# Stepwise swaps in a minibinder against MatE

The target is the multidrug transporter MatE from Neisseriaceae.

Target sequence: MFEAFILGFWIIWSSGRNVRAVSEGLGFTIIAILVRQLSAFDMPMIDTYWMVFNGALWAFASTVFYIVGRFSGSFMTSCVFAAIAGVGYFQLLQHLPKWVHNWLA

Starting binder sequence: SPKEEAEAKIDEEVAAVTEETEETSAELAKAPPSEAEKYSEKIVSYLTEGIKLLFEAVDIDADLALYFKIAALLYEIAELIFAYKKKKAQN

Backbone model:
């Protein structure tokens, strides 16, 4: 939950800056990993599952930052993109563990 | 080049905070549970500095190697936070 809000605020903050989407996505993903670890009080093993799971989140975040950077022209459109991205990220977090598990099985 | 100089400065700062984090982790491991609270300010400062270094790396569009070093530092700081919580709970 907090990760999706962080992404939304990061998108709004990013709309005034010129940084490559892949770099912004990576920075966000590292913060998301930290938040997830601290919220769960858990230090997960860095294995294939972890890499695919967080790699997918990195790809999603990078795509979102690219779309916002290319298509956002105002504060209002950035807010709309942030809301859609936040909902999309939250949905992705709910389903991705099962999807990655199935992919690696 | 200005990017390479900025990246090298960030890398040096990451190494310094990593060393301090590891030293503090060792000190906390030896400390009695009654003294755990005195480490809270150091731990907050390491977390703040680690996050600041991440944003600086994003700002300069740093190479992946630096991102992974910062991620490793944040992982160690999270371990230190959990060690602090565990030690404090023993009091």
């Amino acid at each position: 939950m907090f990760e999706a809000f962080i992404l939304g605020f990061w998108i709004i903050w990013s709309s005034g800056r010129n940084v490559r989407a892949v770099s912004e996505g990576l920075g966000f993903t590292i913060i998301a990993i930290l938040v997830r670890q601290l919220s769960a009080f858990d230090m997960p093993m860095i294995d294939t599952y972890w890499m695919v799971f967080n790699g997918a989140l990195w790809a999603f975040a990078s795509t979102v930052f690219y779309i916002v950077g290319r298509f956002s022209g105002s504060f209002m459109t950035s807010c709309v993109f942030a809301a859609i991205a936040g909902v999309g990220y939250f949905q992705l977090l709910q389903h991705l563990p099962k999807w990655v598990h199935n992919w690696l099985a | 080049s200005p990017k390479e100089e900025a990246e090298a400065k960030i890398d040096e700062e990451v190494a310094a905070v990593t060393e301090e984090t590891e030293e503090t982790s060792a000190e906390l491991a030896k400390a009695p549970p009654s003294e755990a609270e005195k480490y809270s300010e150091k731990i907050v400062s390491y977390l703040t500095e680690g996050i600041k270094l991440l944003f600086e790396a994003v700002d300069i569009d740093a190479d992946l190697a630096l991102y992974f070093k910062i991620a490793a530092l944040l992982y160690e700081i999270a371990e230190l936070i959990f060690a602090y919580k565990k030690k404090k709970a023993q009091n």

All structures and binding effects described here are predicted by computation, and none has been measured.

## Step 1: p.Asp11Glu and p.Glu56Lys

The predicted effect of p.Asp11Glu with p.Glu56Lys is positive, and both are carried forward. Neither position, in binder helices 1 and 2 respectively, touches the target consistently before or after. Binder Tyr67 gains a hydrogen bond to the backbone of target Ser23, but no direct contact of the swapped residues explains the improvement.

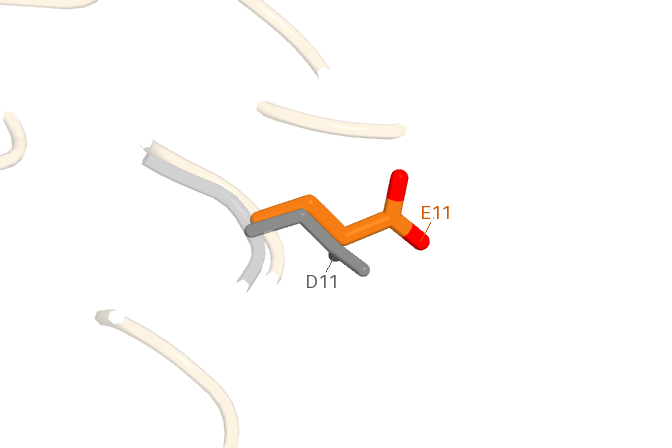
The p.Asp11Glu swap, old side chain gray and new orange, with no target residue (blue in other close-ups) near enough to draw. Throughout, dashed lines are the polar contacts of just the one model drawn; the text goes by what most predictions agree on, which may be fewer bonds.

## Step 2: p.Val58Met and p.Tyr75Phe

Together, p.Val58Met and p.Tyr75Phe have a negative predicted effect and are dropped. In helix 2, Met58 trades target Glu24 for Trp10 and Gly27. In helix 3, Phe75 trades target Ile46 for Ile33 and, lacking a hydroxyl, loses the hydrogen bond to the Pro44 backbone, which may contribute to the decline.

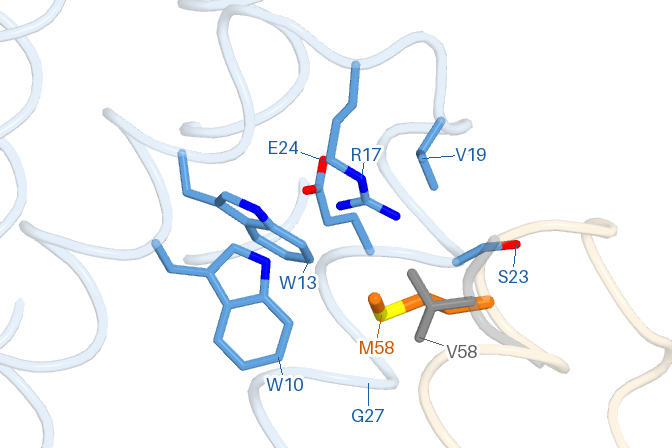
The p.Val58Met swap near target Trp10, Glu24 and Gly27.

## Step 3: p.Leu64Lys and p.Ala71Ile

For p.Leu64Lys with p.Ala71Ile, the predicted effect is strongly negative, and neither is kept. These helix 3 positions previously touched target Trp58 and Ile30, respectively; now the binder cannot be placed reliably. A charge on a hydrophobic surface or crowding at Ile30 could be responsible.

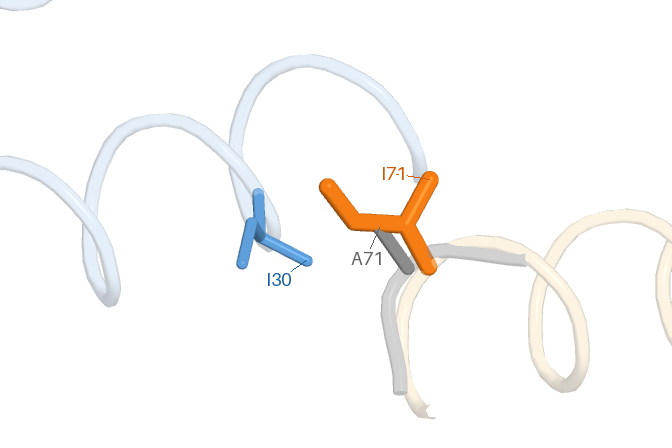
The p.Ala71Ile swap beside target Ile30.

## Step 4: p.Leu64Ile and p.Lys85Arg

The pair p.Leu64Ile and p.Lys85Arg is predicted to be about neutral, so the best design so far stands. Ile64 keeps target Trp58 and adds Leu26. Further along helix 3, Arg85 replaces packing against target Phe41 with a hydrogen bond to the Leu38 backbone. Both swaps conserve side-chain character, which may explain the tolerance.

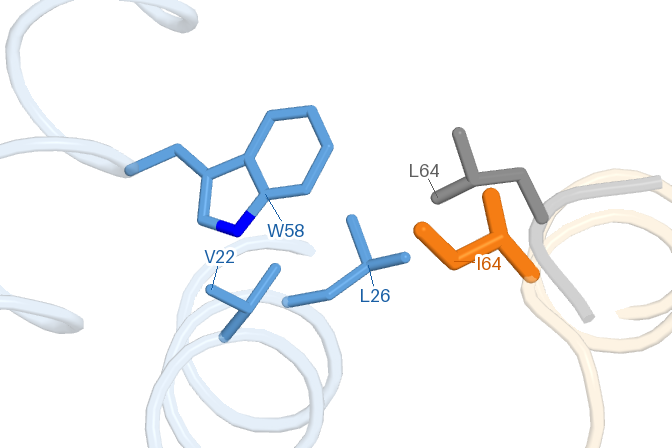
The p.Leu64Ile swap with target Val22, Leu26 and Trp58.

## Step 5: p.Phe55Trp and p.Tyr67Arg

Combining p.Phe55Trp with p.Tyr67Arg gives a strongly negative prediction, and both are discarded. Phe55 in helix 2 had rested against target Trp10 and Trp13, and Tyr67 in helix 3 against Ser23, Leu26 and Ile30. No dependable complex emerges, perhaps because the larger ring fits poorly or arginine brings charge to a mostly nonpolar patch.

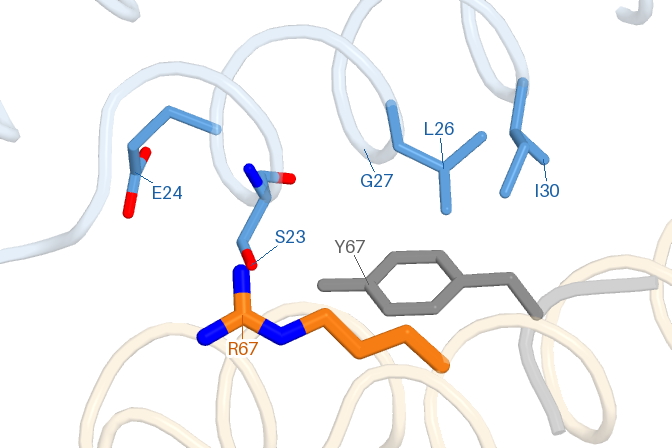
The p.Tyr67Arg swap facing target Ser23, Leu26 and Ile30.

## Step 6: p.Asp61Thr and p.Ile81Gly

With p.Asp61Thr and p.Ile81Gly, the predicted effect is strongly negative, and the pair is rejected. The binder's placement becomes uncertain. Its loop residue Asp61 had formed a salt bridge with target Arg20 and a hydrogen bond to Ser23, while Ile81 in helix 3 covered target Leu38. Threonine lacks the charge, and glycine removes packing and tends to destabilize helices; either could matter.

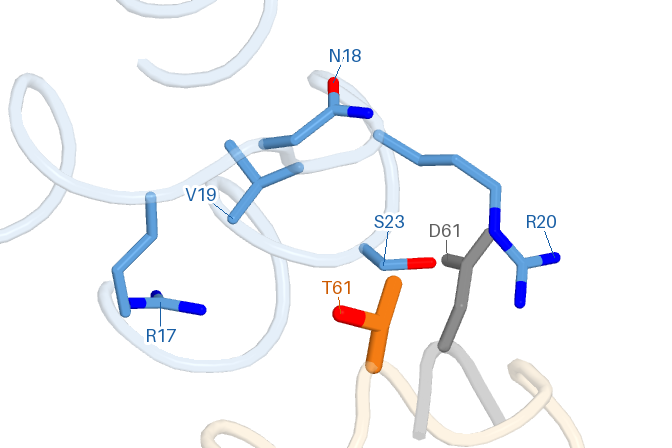
The p.Asp61Thr swap near target Arg20 and Ser23.

## Step 7: p.Leu54Trp and p.Ala62Glu

A strongly negative predicted effect follows p.Leu54Trp and p.Ala62Glu, so neither is retained. Leu54 in helix 2 had lain against target Gly27, Ile30 and Ile31, whereas the binder's loop residue Ala62 only grazed Ser23. Tryptophan may be too bulky here, though there is no trustworthy model of the variant complex to confirm it.

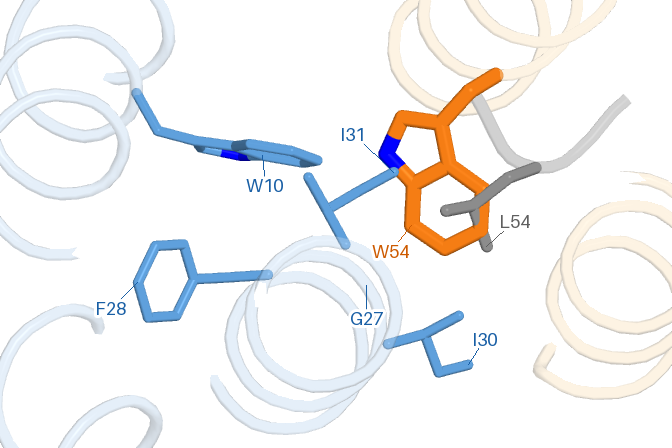
The p.Leu54Trp swap against target Gly27, Ile30 and Ile31.

## Step 8: p.Ala78Gln

On its own, p.Ala78Gln has a positive predicted effect and joins the best design so far. Alanine at this helix 3 position reached only target Met43. Glutamine also packs against Leu34 and Leu38 and hydrogen-bonds to Gln37. It appears to fill spare room, its methylene groups suiting the leucines and its amide finding a polar partner.

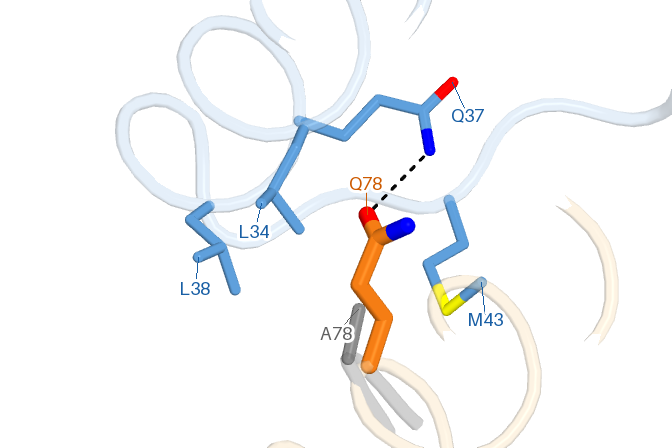
The p.Ala78Gln swap among target Leu34, Gln37, Leu38 and Met43.

## Step 9: p.Phe68Trp and p.Tyr75Leu

The prediction for p.Phe68Trp with p.Tyr75Leu is strongly negative, and both are dropped. In helix 3, Trp68 loses the contacts phenylalanine made with target Leu26 and Trp58. Leu75 keeps target Met43 but no longer reaches Ile46. The original rings probably match these surfaces better.

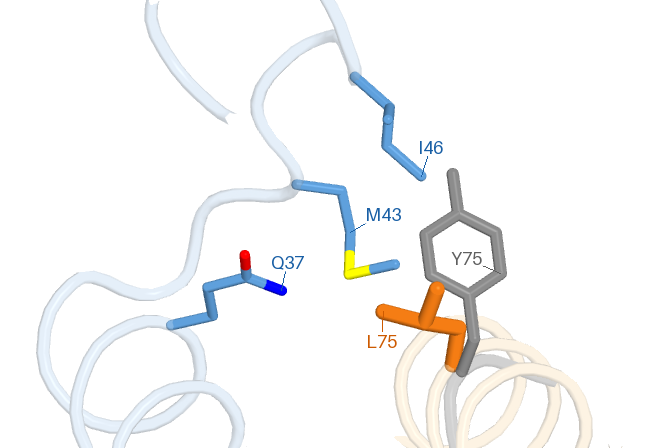
The p.Tyr75Leu swap with target Gln37, Met43 and Ile46.

## Step 10: p.Asp63Ser and p.Phe82Leu

Introducing p.Asp63Ser and p.Phe82Leu has a negative predicted effect, and neither stays. Ser63 in the binder's loop gives up a marginal contact with target Arg20. Leu82 in helix 3 retains target Phe41, Asp42 and Met43 but loses Leu38. Reduced packing or the loss of negative charge near Arg20 may account for the result.

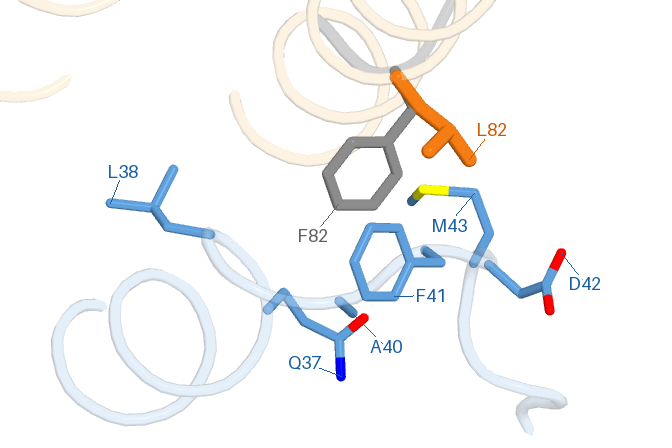
The p.Phe82Leu swap near target Leu38, Phe41, Asp42 and Met43.

## Step 11: p.Tyr67Ile and p.Glu76Leu

The predicted effect of p.Tyr67Ile plus p.Glu76Leu is strongly negative, leaving the best design so far unchanged. Tyr67 had spanned target Ser23, Leu26, Gly27 and Ile30, while Glu76 in helix 3 had no consistent partner. The variant finds no reliable binding position, and losing the ring cannot be separated from losing the charge.

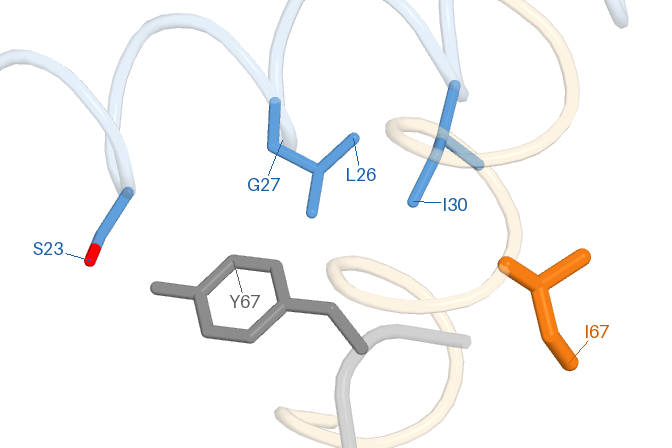
The p.Tyr67Ile swap overlaid on the earlier design's pose, with target Ser23, Leu26, Gly27 and Ile30.

## Step 12: p.Ile81Arg and p.Phe82Met

Swaps p.Ile81Arg and p.Phe82Met leave predicted binding essentially unchanged and are not adopted. Met82 loses target Leu38, as leucine did there. Arg81 still packs against Leu38 and adds a hydrogen bond to its backbone, so gain and loss may offset each other.

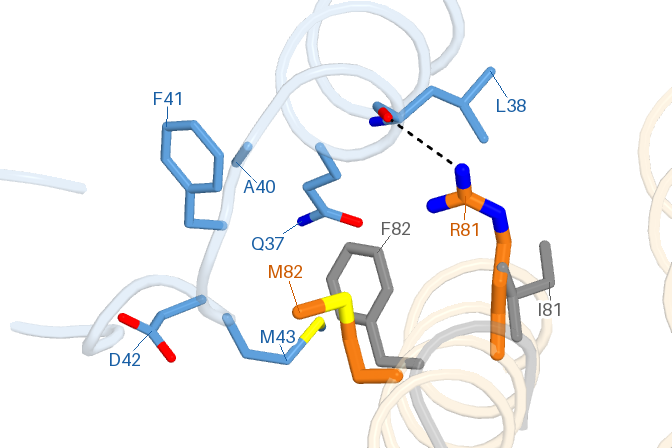
The p.Ile81Arg and p.Phe82Met swaps beside target Leu38, Phe41 and Met43.

## Step 13: p.Leu64Phe and p.Tyr67Ile

Pairing p.Leu64Phe with p.Tyr67Ile yields a positive predicted effect, and both are carried forward. Phe64 keeps target Ser23 and Leu26 and adds Val22 and Trp58, while Ile67 retains only Leu26. Binder Asp61 gains a hydrogen bond to the backbone of target Arg20.

Since p.Tyr67Ile also appears in step 11, the accompanying swap evidently matters. The new ring at 64 may compensate for the one removed at 67, or p.Glu76Leu may have caused the earlier decline.

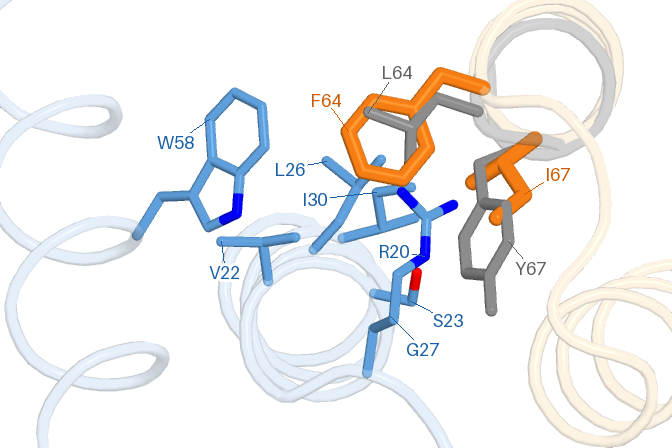
The p.Leu64Phe and p.Tyr67Ile swaps with target Val22, Ser23, Leu26 and Trp58.

## Step 14: p.Ile67Met and p.Gln78Trp

For p.Ile67Met with p.Gln78Trp, the prediction is strongly negative, and both are rejected. Met67 still touches target Leu26. Trp78 reaches target Phe41 and Asp42 but forfeits Leu34 and the hydrogen bond to Gln37, and binder Ile81 loses target Leu38. The large ring may disturb neighboring packing despite its wider reach.

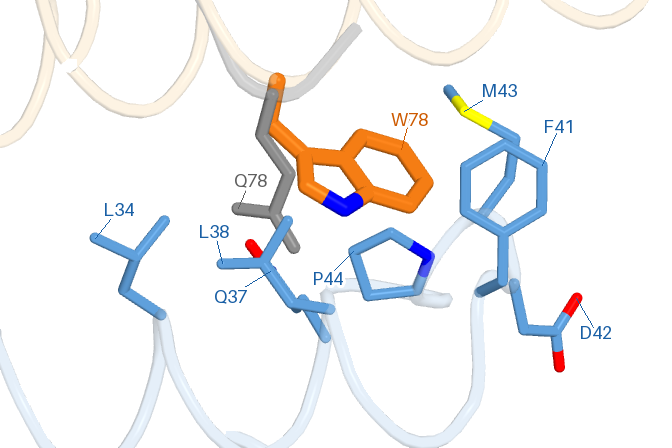
The p.Gln78Trp swap among target Leu34, Gln37, Leu38 and Phe41.

## Step 15: p.Phe68Val and p.Leu74Val

The swaps p.Phe68Val and p.Leu74Val have a negative predicted effect and are set aside. Val68 loses target Trp58 and only brushes Leu26. Val74, also in helix 3, makes firmer contact with target Ile30, apparently too little to compensate. The binder's hydrogen bonds to target Ser23 and Gln37 also disappear, although its loop gains backbone bonds to Arg20.

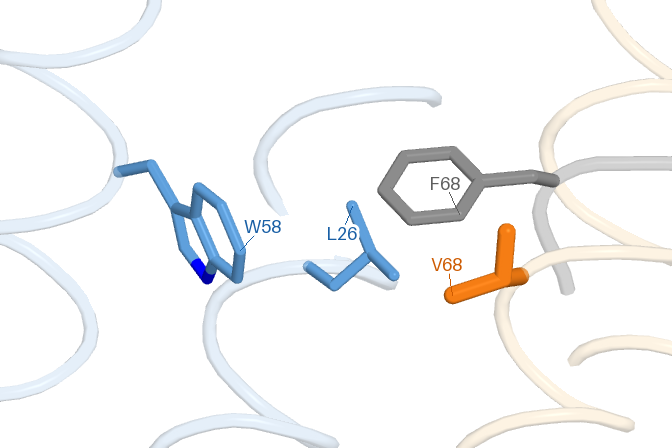
The p.Phe68Val swap facing target Leu26 and Trp58.

## Step 16: p.Phe68Met and p.Leu74Ala

With p.Phe68Met and p.Leu74Ala, the predicted effect is negative, and neither is kept. Met68 holds target Leu26 but not Trp58, and Ala74 retains only a faint contact with target Leu34. Every replacement tried for Phe68 loses Trp58, suggesting that this aromatic contact matters, although none is tested alone.

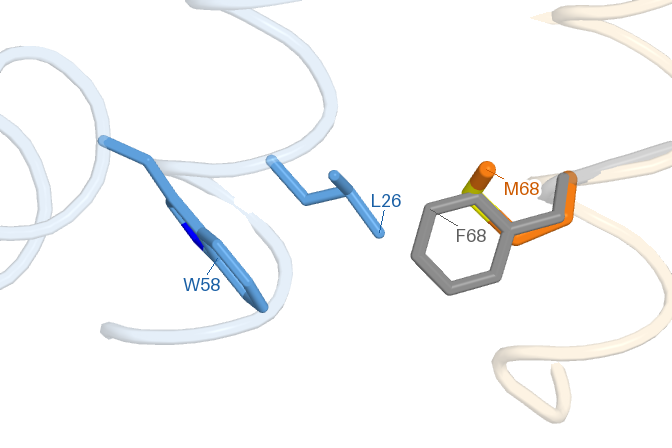
The p.Phe68Met swap beside target Leu26 and Trp58.

## Step 17: p.Asp61Tyr and p.Ile67Leu

Together, p.Asp61Tyr and p.Ile67Leu produce a strongly negative predicted effect and are discarded. No convincing bound arrangement remains. Ile67 had touched only target Leu26, whereas Asp61 engaged Val19, Arg20 and Ser23. Losing the aspartate's salt bridge and hydrogen bonds is the likelier cause, consistent with step 6, but is not isolated.

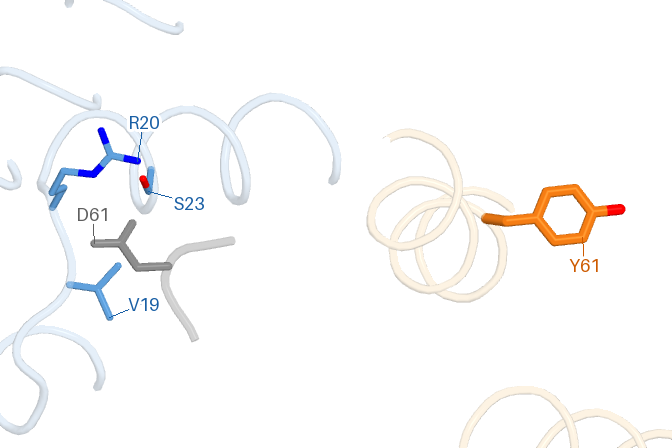
The p.Asp61Tyr swap overlaid on the earlier design's pose, with target Val19, Arg20 and Ser23.

## The resulting design

The best design overall comes from step 13 and carries p.Asp11Glu, p.Glu56Lys, p.Leu64Phe, p.Tyr67Ile and p.Ala78Gln. It is predicted to be far better than the start, with a confidently modelled interface.

Final binder sequence: SPKEEAEAKIEEEVAAVTEETEETSAELAKAPPSEAEKYSEKIVSYLTEGIKLLFKAVDIDADFALIFKIAALLYEIQELIFAYKKKKAQN

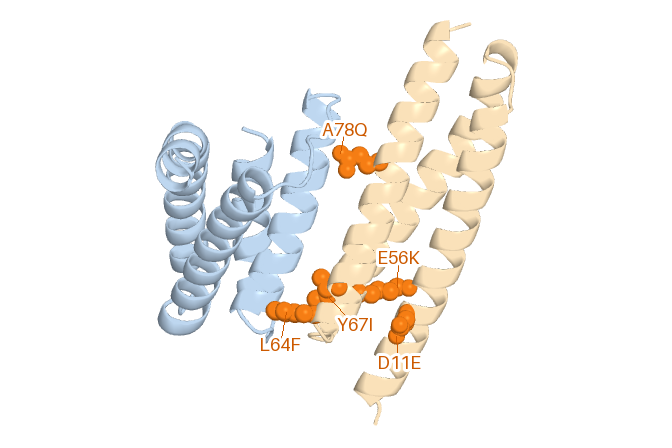
The whole final complex, target pale blue and binder pale orange, with side chains that differ from the start as orange spheres.

## What the predictions favor

The predictions favor a broad hydrophobic face on two binder helices. Helix 2 presents aliphatic Leu47, Ile51 and Leu54 to the patch of target Ile30, Ile31 and Leu34, and aromatic Phe55 to Trp10 and Trp13. Helix 3 places Phe64 and Phe68 against target Leu26 and Trp58, with Ile67 alongside and small Ala71 against Ile30. Binder Tyr75, Ile81 and Phe82 cover target Leu38 and the loop around Met43.

Polar side chains are favored where they have specific partners: acidic Asp59 and Asp61 opposite target Arg17 and Arg20, and Gln78, the only improvement traced to a single swap, opposite target Gln37.

The cautions come from paired swaps and are therefore less certain. In the binder, the predictions argue against replacing Asp61, Phe68 or Tyr75, adding positive charge at 64 or 67, enlarging Ala71, putting glycine at 81, or introducing tryptophan at 54, 55, 68 or 78.